The target is a helix-turn-helix transcriptional regulator.

Target sequence: MNIAQKLRAIRQSEGLTQAKFSEISGIALGTLKNYEGGHQDPGIQVVLQVTNAPQFQKYTLWLMTDKTAPEAGQIAPALAHSGPESTESNHSAKRIG

Starting nanobody sequence: QLQLVESGGGLVQPGGSLRLSCEASGFTFHTLLSGWYRQAPGKQRELVAYILFGGWTNYADSVKGRFTISRDNAKNTVYLQMNSLRPEDTAIYYCAKTELFGSSRMELYWGKGTPVTVSS

Backbone model:
């Protein structure tokens, strides 16, 4: 996966719209749309913006190295997550698990 | 030529301390992630700690409160202060740094490792 594909995977794993991911990470919405559309490549500063957001900190190792370390709270995004799951997240996680 | 050189490993008694150093050369940027991994015989290499460009740190649960990662950007050096060492900390310790290639791919580089033995 390239950086843009990884950013999309993080956003989708968190169940976020592009607008909400833009708000949390600080990446401008139009820029994020260009990354996910393949029209612009993310740079090093964008990776820092994502990893500085507390909600996405858990993906830092994976984003930068392709490695995980669950014993250090570092995970990969779940690729199966999509759509709105905000109302039943605990029960949905149990069924997905 | 990218190079990472670890030093400071050795033999120490349980409860003792060591400070590992990793000097980087040939890197074109201050890297996004610098870290320490360790590998005991017959086990997979595991994360010990990392430090980001902005100074944010993370630790494996097994070393929290005992180990501290830090860096000195002027010397291109990353440190691991290891206190209250235990026999289970015995491993080869590897420095790791991420370097960006092109506009979209990051690569993780490794040092040769420095052995740490904690024996009672």
């Amino acid at each position: 996966m390239n950086i843009a594909q990884k950013l999309r995977a993080i956003r989708q794993s968190e169940g976020l719209t592009q607008a909400k991911f833009s708000e949390i990470s600080g990446i401008a919405l139009g820029t994020l749309k260009n990354y996910e559309g393949g029209h612009q490549d993310p740079g090093i500063q964008v990776v820092l913006q994502v990893t500085n957001a507390p909600q996405f900190q858990k993906y830092t190792l994976w984003l930068m190295t392709d490695k995980t370390a669950p014993e250090a709270g570092q995970i990969a995004p779940a690729l199966a997550h999509s759509g709105p799951e905000s109302t039943e997240s605990n029960h949905s996680a149990k069924r997905i698990g | 030529q990218l190079q990472l050189v670890e030093s400071g490993g050795g033999l120490v008694q349980p409860g003792g301390s060591l400070r590992l150093s990793c000097e980087a050369s040939g890197f074109t940027f201050h890297t996004l992630l610098s870290g320490w991994y360790r590998q005991a015989p017959g086990k997979q290499r595991e994360l010990v700690a990392y430090i980001l460009f902005g100074g944010w740190t993370n630790y494996a649960d097994s070393v929290k409160g005992r180990f501290t990662i830090s860096r000195d950007n002027a010397k291109n050096t990353v440190y691991l202060q290891m206190n209250s060492l235990r026999p289970e900390d015995t491993a080869i310790y590897y420095c790791a740094k991420t370097e960006l290639f092109g506009s979209s791919r990051m690569e993780l580089y490794w040092g040769k490792g420095t052995p740490v033995t904690v024996s009672s």

All structures and outcomes here are computed predictions, and none has been measured in an experiment.

## Threonine at 50

In CDR2, binder Y50 hydrogen-bonds to target Q57 and Q74 and rests against L61 and Q74. What does Y50T do?

It comes out behind the start in the prediction. No reliable pose emerges, but threonine is probably too short to cover the same surface.

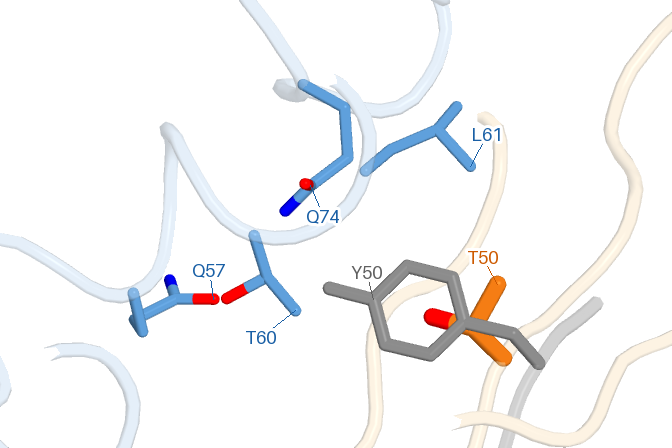
Y50T near target Q57, T60, L61 and Q74, with the old side chain gray, the new one orange and target residues blue. Throughout, dashed lines are the polar contacts of just the one model drawn; the text follows the consensus of the predictions, so the two can differ.

## Phenylalanine at 100

Binder L100, in CDR3, lies against target I44. How does L100F compare with the start?

This design comes out ahead and becomes the best design so far. F100 still touches I44, while binder S104 loses a backbone hydrogen bond to target I3. The ring may cover the nonpolar isoleucine more fully.

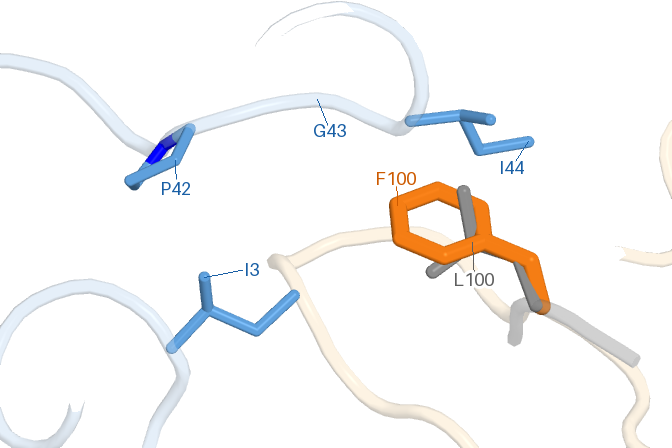
L100F beside target I3, P42, G43 and I44.

## Histidine at 50

With F100 carried forward, binder Y50 sits against target T60, L61 and Q74. What happens with Y50H?

The prediction puts it far behind the best design so far, with no dependable pose. Histidine's smaller, more polar ring may be a poor partner for L61.

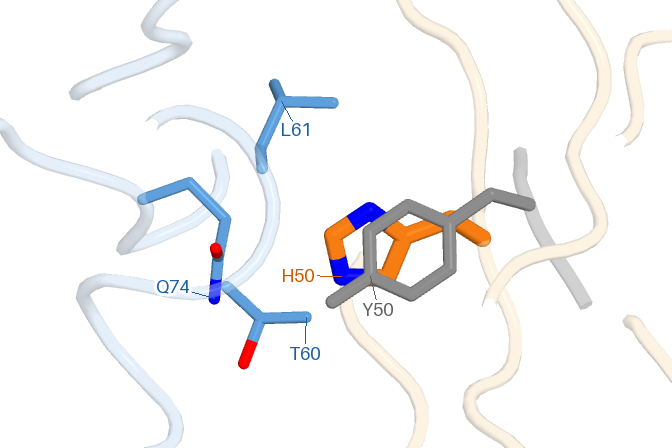
Y50H beside target T60, L61 and Q74.

## Tyrosine at 106

In CDR3, binder M106 nestles against target I3 and M64. How does M106Y fare?

It falls far behind. Its placement is uncertain, but a rigid, bulky ring plausibly cannot fit where flexible methionine does.

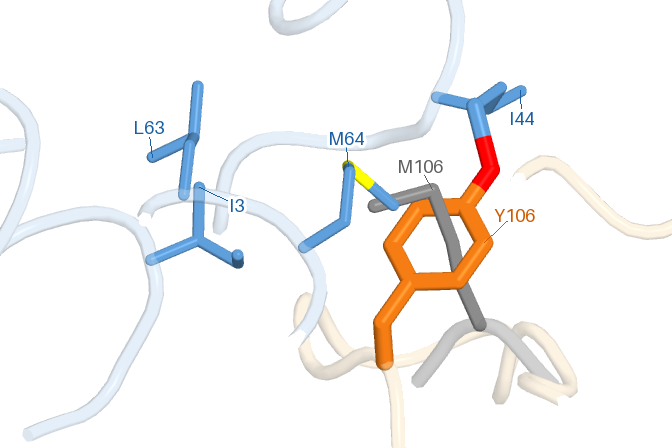
M106Y among target I3, I44, L63 and M64.

## Tyrosine at 100

Binder F100 leans on target I44. What follows when F100Y adds a hydroxyl?

The design lands far behind and has no trustworthy pose. A hydroxyl may be costly to bury here unless it finds a hydrogen-bond partner.

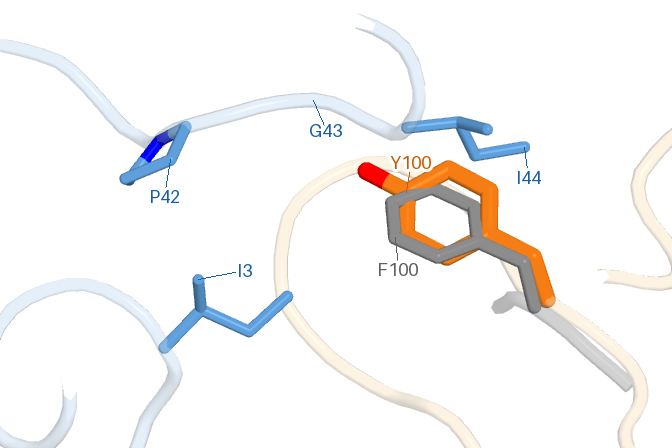
F100Y laid onto the earlier pose, near target I3, P42, G43 and I44.

## Isoleucine at 100

And if F100I replaces that same binder ring on target I44 with a branched chain?

This one comes out behind in the prediction. I100 still reaches I44, so the contacts alone do not explain the gap; a flat ring may simply fit more closely.

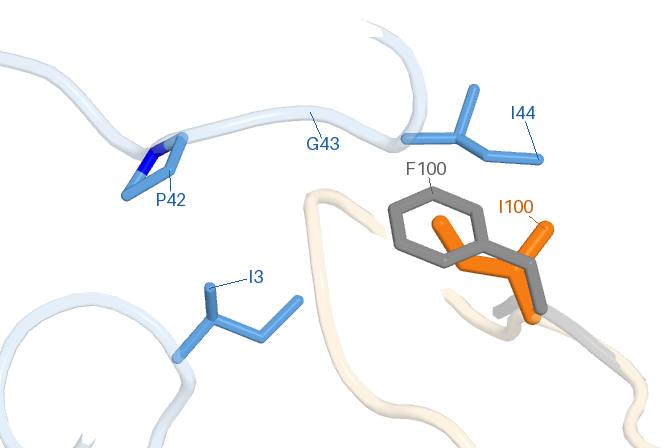
F100I beside target I3, P42, G43 and I44.

## Aspartate at 104

Binder S104, in CDR3, only grazes target I3 and D41. What should we expect from S104D?

It ends up far behind, without a reliable pose. Repulsion between the new negative charge and target D41 is one likely cause.

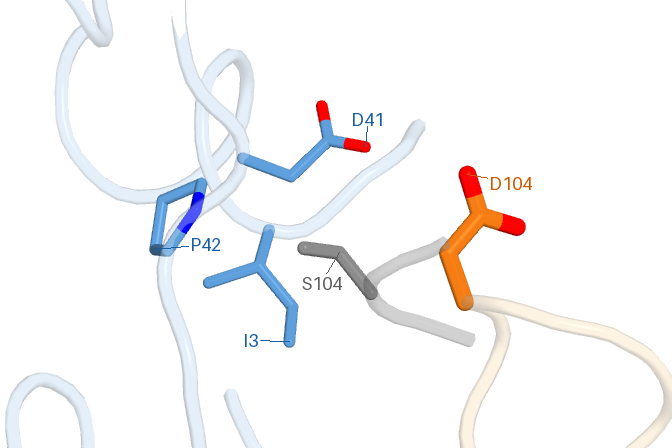
S104D laid onto the earlier pose, near target I3, D41 and P42.

## Serine at 50

Binder Y50 covers target T60, L61 and Q74. Where does Y50S place the design?

Far behind, and its pose is unresolved. Serine offers a hydroxyl just as tyrosine does, which suggests that the large ring is what counts.

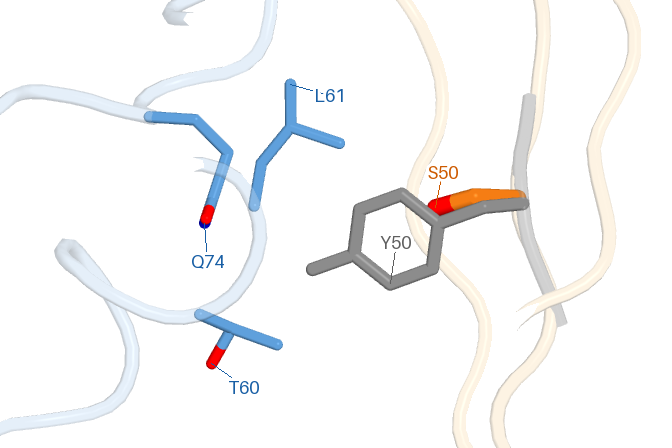
Y50S laid onto the earlier pose, near target T60, L61 and Q74.

## Threonine at 32

In CDR1, binder L32 meets I44, V47, L48 and M64 on the target's helices. What does L32T do?

The prediction leaves it far behind, with no convincing placement. Shorter, more polar threonine probably cannot fill this hydrophobic patch as leucine does.

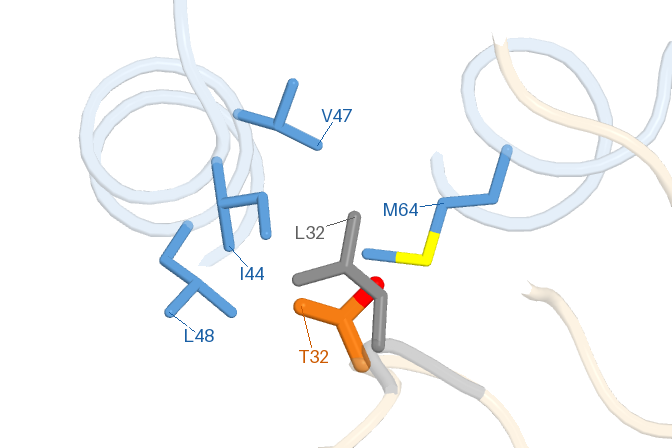
L32T laid onto the earlier pose, near target I44, V47, L48 and M64.

## Asparagine at 52

Binder L52, in CDR2, presses against target T60 and M64. How does L52N compare?

It comes out far behind, and the pose is uncertain. Asparagine is close to leucine in size, so the likely cost is a polar amide against a largely nonpolar surface.

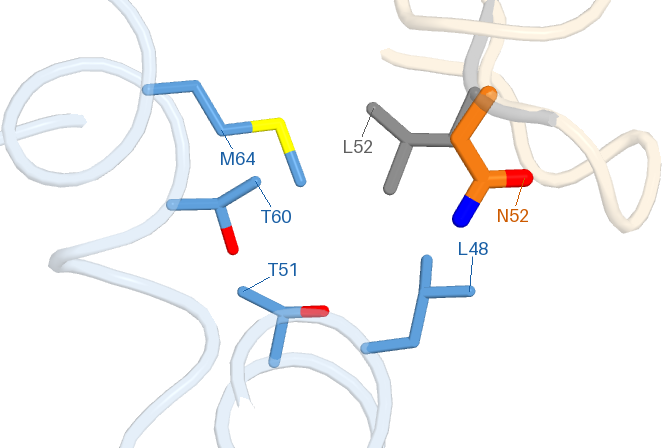
L52N laid onto the earlier pose, near target L48, T51, T60 and M64.

## Methionine at 53

Binder F53, also in CDR2, just brushes target L48. What comes of F53M?

The design falls behind. The nanobody adopts a different pose, with M53 against target T65. The ring may help set the orientation despite its light contact.

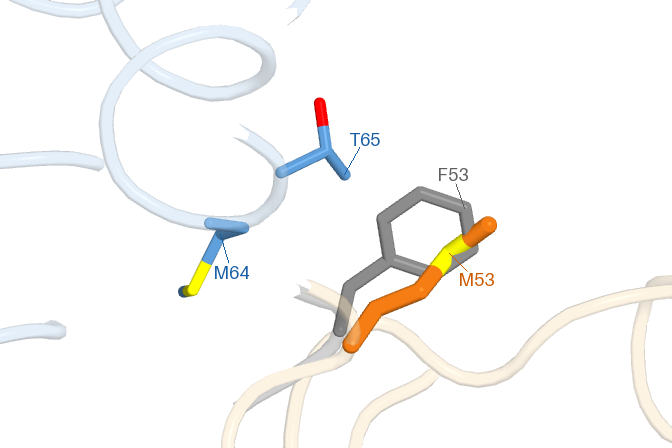
F53M near target M64 and T65, with the old binder laid onto the new pose.

## Tyrosine at 32

Return to binder L32, among target I44, V47, L48 and M64. What would you predict for L32Y?

It finishes far behind. Y32 keeps all those neighbors and hydrogen-bonds to the backbone of I44, while binder T98 gains contact with target M64. These contacts do not explain the result, though crowding or burial of a polar group might.

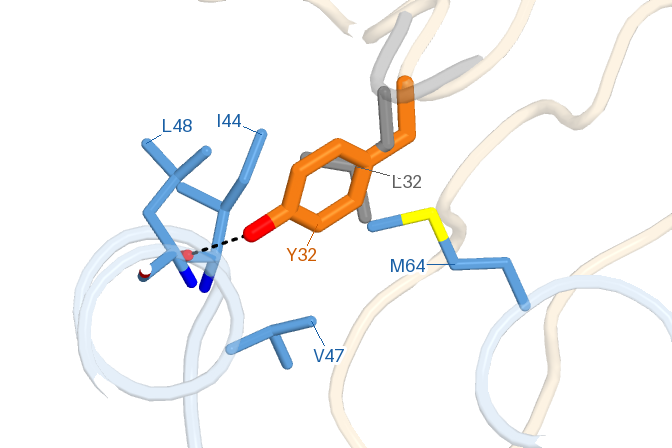
L32Y among target I44, V47, L48 and M64.

## Valine at 106

Binder M106 spans target I3 and M64. What changes with M106V?

The design drops far behind in the prediction. V106 touches both residues, and binder S104 now rests on target D41, so the contacts offer no clear cause. Short, branched valine may fill the space less well.

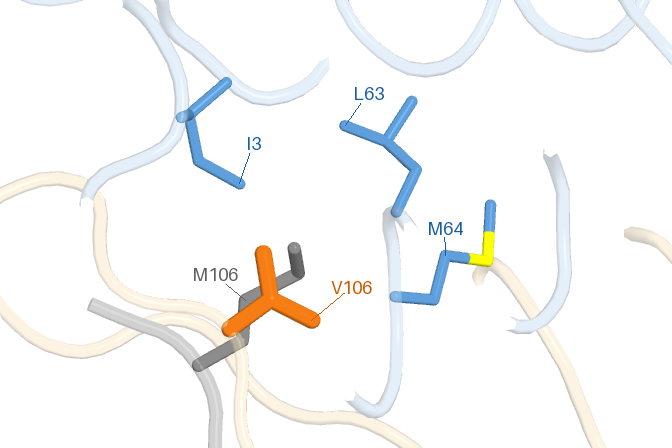
M106V beside target I3, L63 and M64.

## Aspartate at 30

In CDR1, binder H30 makes glancing contact with target I44. How does H30D turn out?

It comes out behind. D30 has no consistent partner on the target, and a carboxylate presumably offers little near a nonpolar isoleucine.

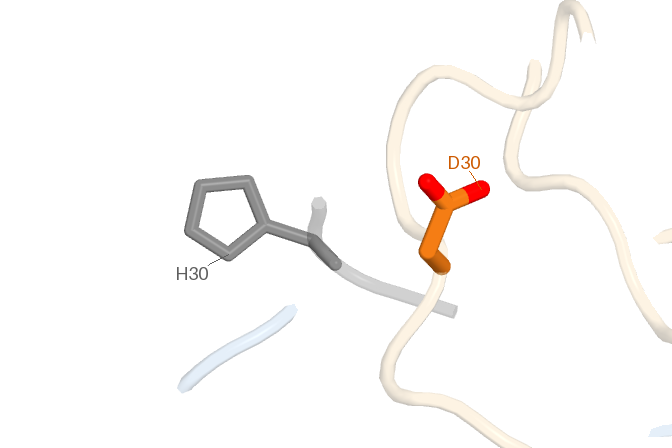
H30D with the old binder laid onto the new pose and no target residue close enough to draw.

## Phenylalanine at 50

Binder Y50 lies across target T60, L61 and Q74. What happens when Y50F removes its hydroxyl?

The design moves ahead in the prediction, and F50 joins F100 in the best design so far. The ring keeps the same neighbors, and binder T98 gains contact with target M64. The site seems to prefer a large, nonpolar ring.

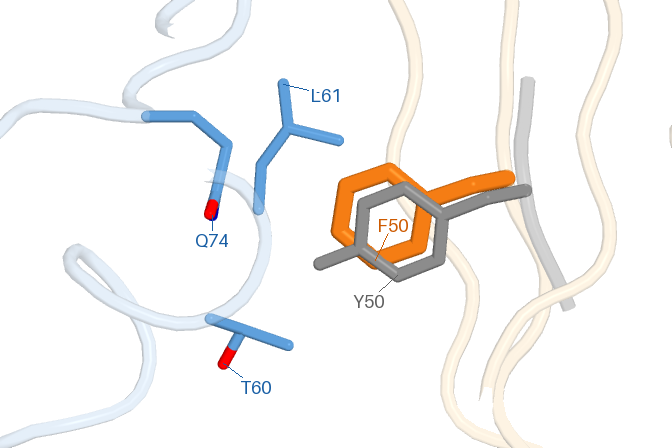
Y50F beside target T60, L61 and Q74.

## Glutamate at 108

Binder L108, in CDR3, rests against target T65 and K67. What does L108E do?

It comes out far ahead, and the substitution is kept alongside F50 and F100. E108 still touches T65 and forms a salt bridge with K67, while binder W110 loses its contact with that lysine. Pairing opposite charges probably outweighs the loss.

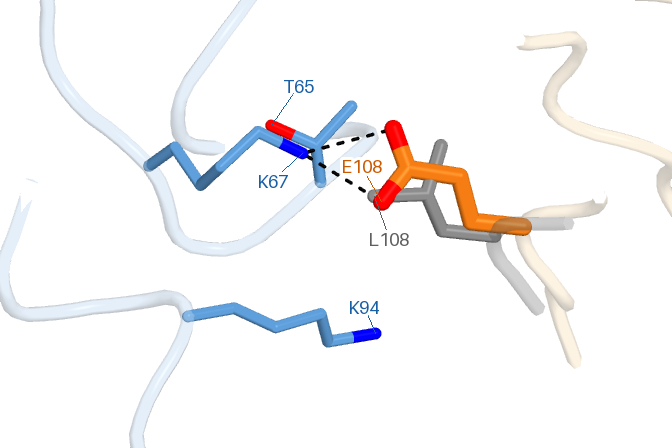
L108E beside target T65 and K67.

## Aspartate at 106

With E108 in place, binder M106 still contacts target I3 and M64. How does M106D fare?

It falls far behind the best design so far. The pose shifts, and D106 only skims M64. Binder H30 loses target I44, and binder T98 loses both its packing against M64 and its hydrogen bond to that residue's backbone. A short, charged side chain appears ill suited to this hydrophobic spot.

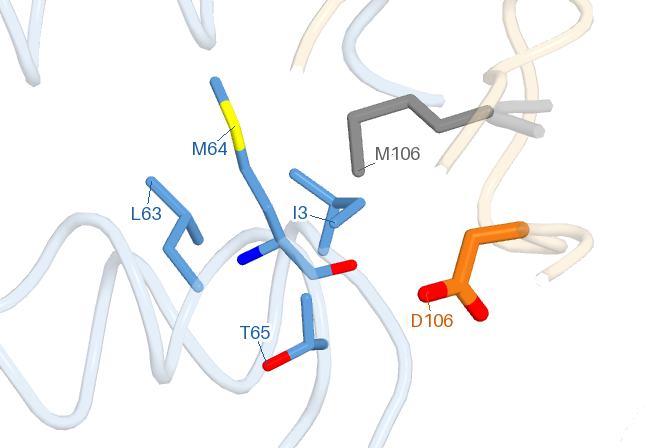
M106D near target I3, L63, M64 and T65.

## What the target wants

The best design overall carries Y50F, L100F and L108E. It comes out far ahead of the start in the prediction, with a confidently modelled interface.

Final sequence: QLQLVESGGGLVQPGGSLRLSCEASGFTFHTLLSGWYRQAPGKQRELVAFILFGGWTNYADSVKGRFTISRDNAKNTVYLQMNSLRPEDTAIYYCAKTEFFGSSRMEEYWGKGTPVTVSS

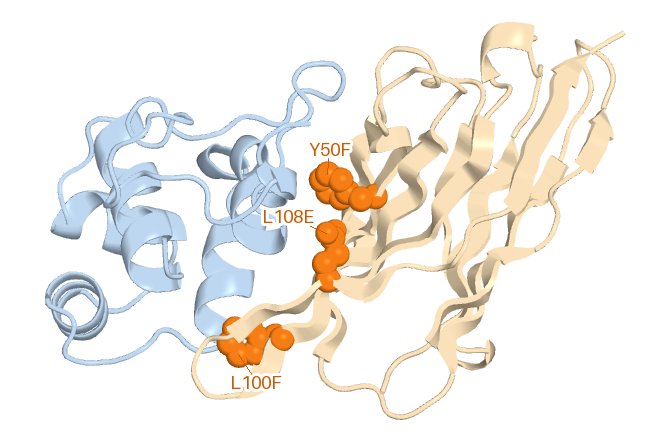
The final complex, with the target pale blue, the binder pale orange and the side chains from Y50F, L100F and L108E as orange spheres.

The predictions favor closely fitted nonpolar side chains over the target's helices. On the binder, that means leucine at 32 against target I44, L48 and M64, leucine at 52 against target T60 and M64, and flexible methionine at 106 against target I3 and M64. Phenylalanine is preferred at binder position 50, over target T60, L61 and Q74, and at 100, over target G43 and I44. Binder H30 and F53 are also favored over the one alternative tried for each.

The target's loops take polar partners. The predictions favor glutamate at binder position 108, opposite target K67. Binder N58, D61 and S104 hydrogen-bond to the backbones of target A72, E71 and P42, respectively, although no design isolates the value of those bonds.

The predictions disfavor aspartate at binder positions 30, 104 and 106, smaller polar residues at 32, 50 and 52, and tyrosine at 32, 100 and 106. Even nonpolar isoleucine at 100 and valine at 106 trail the residues they replace, so shape appears to matter along with chemistry.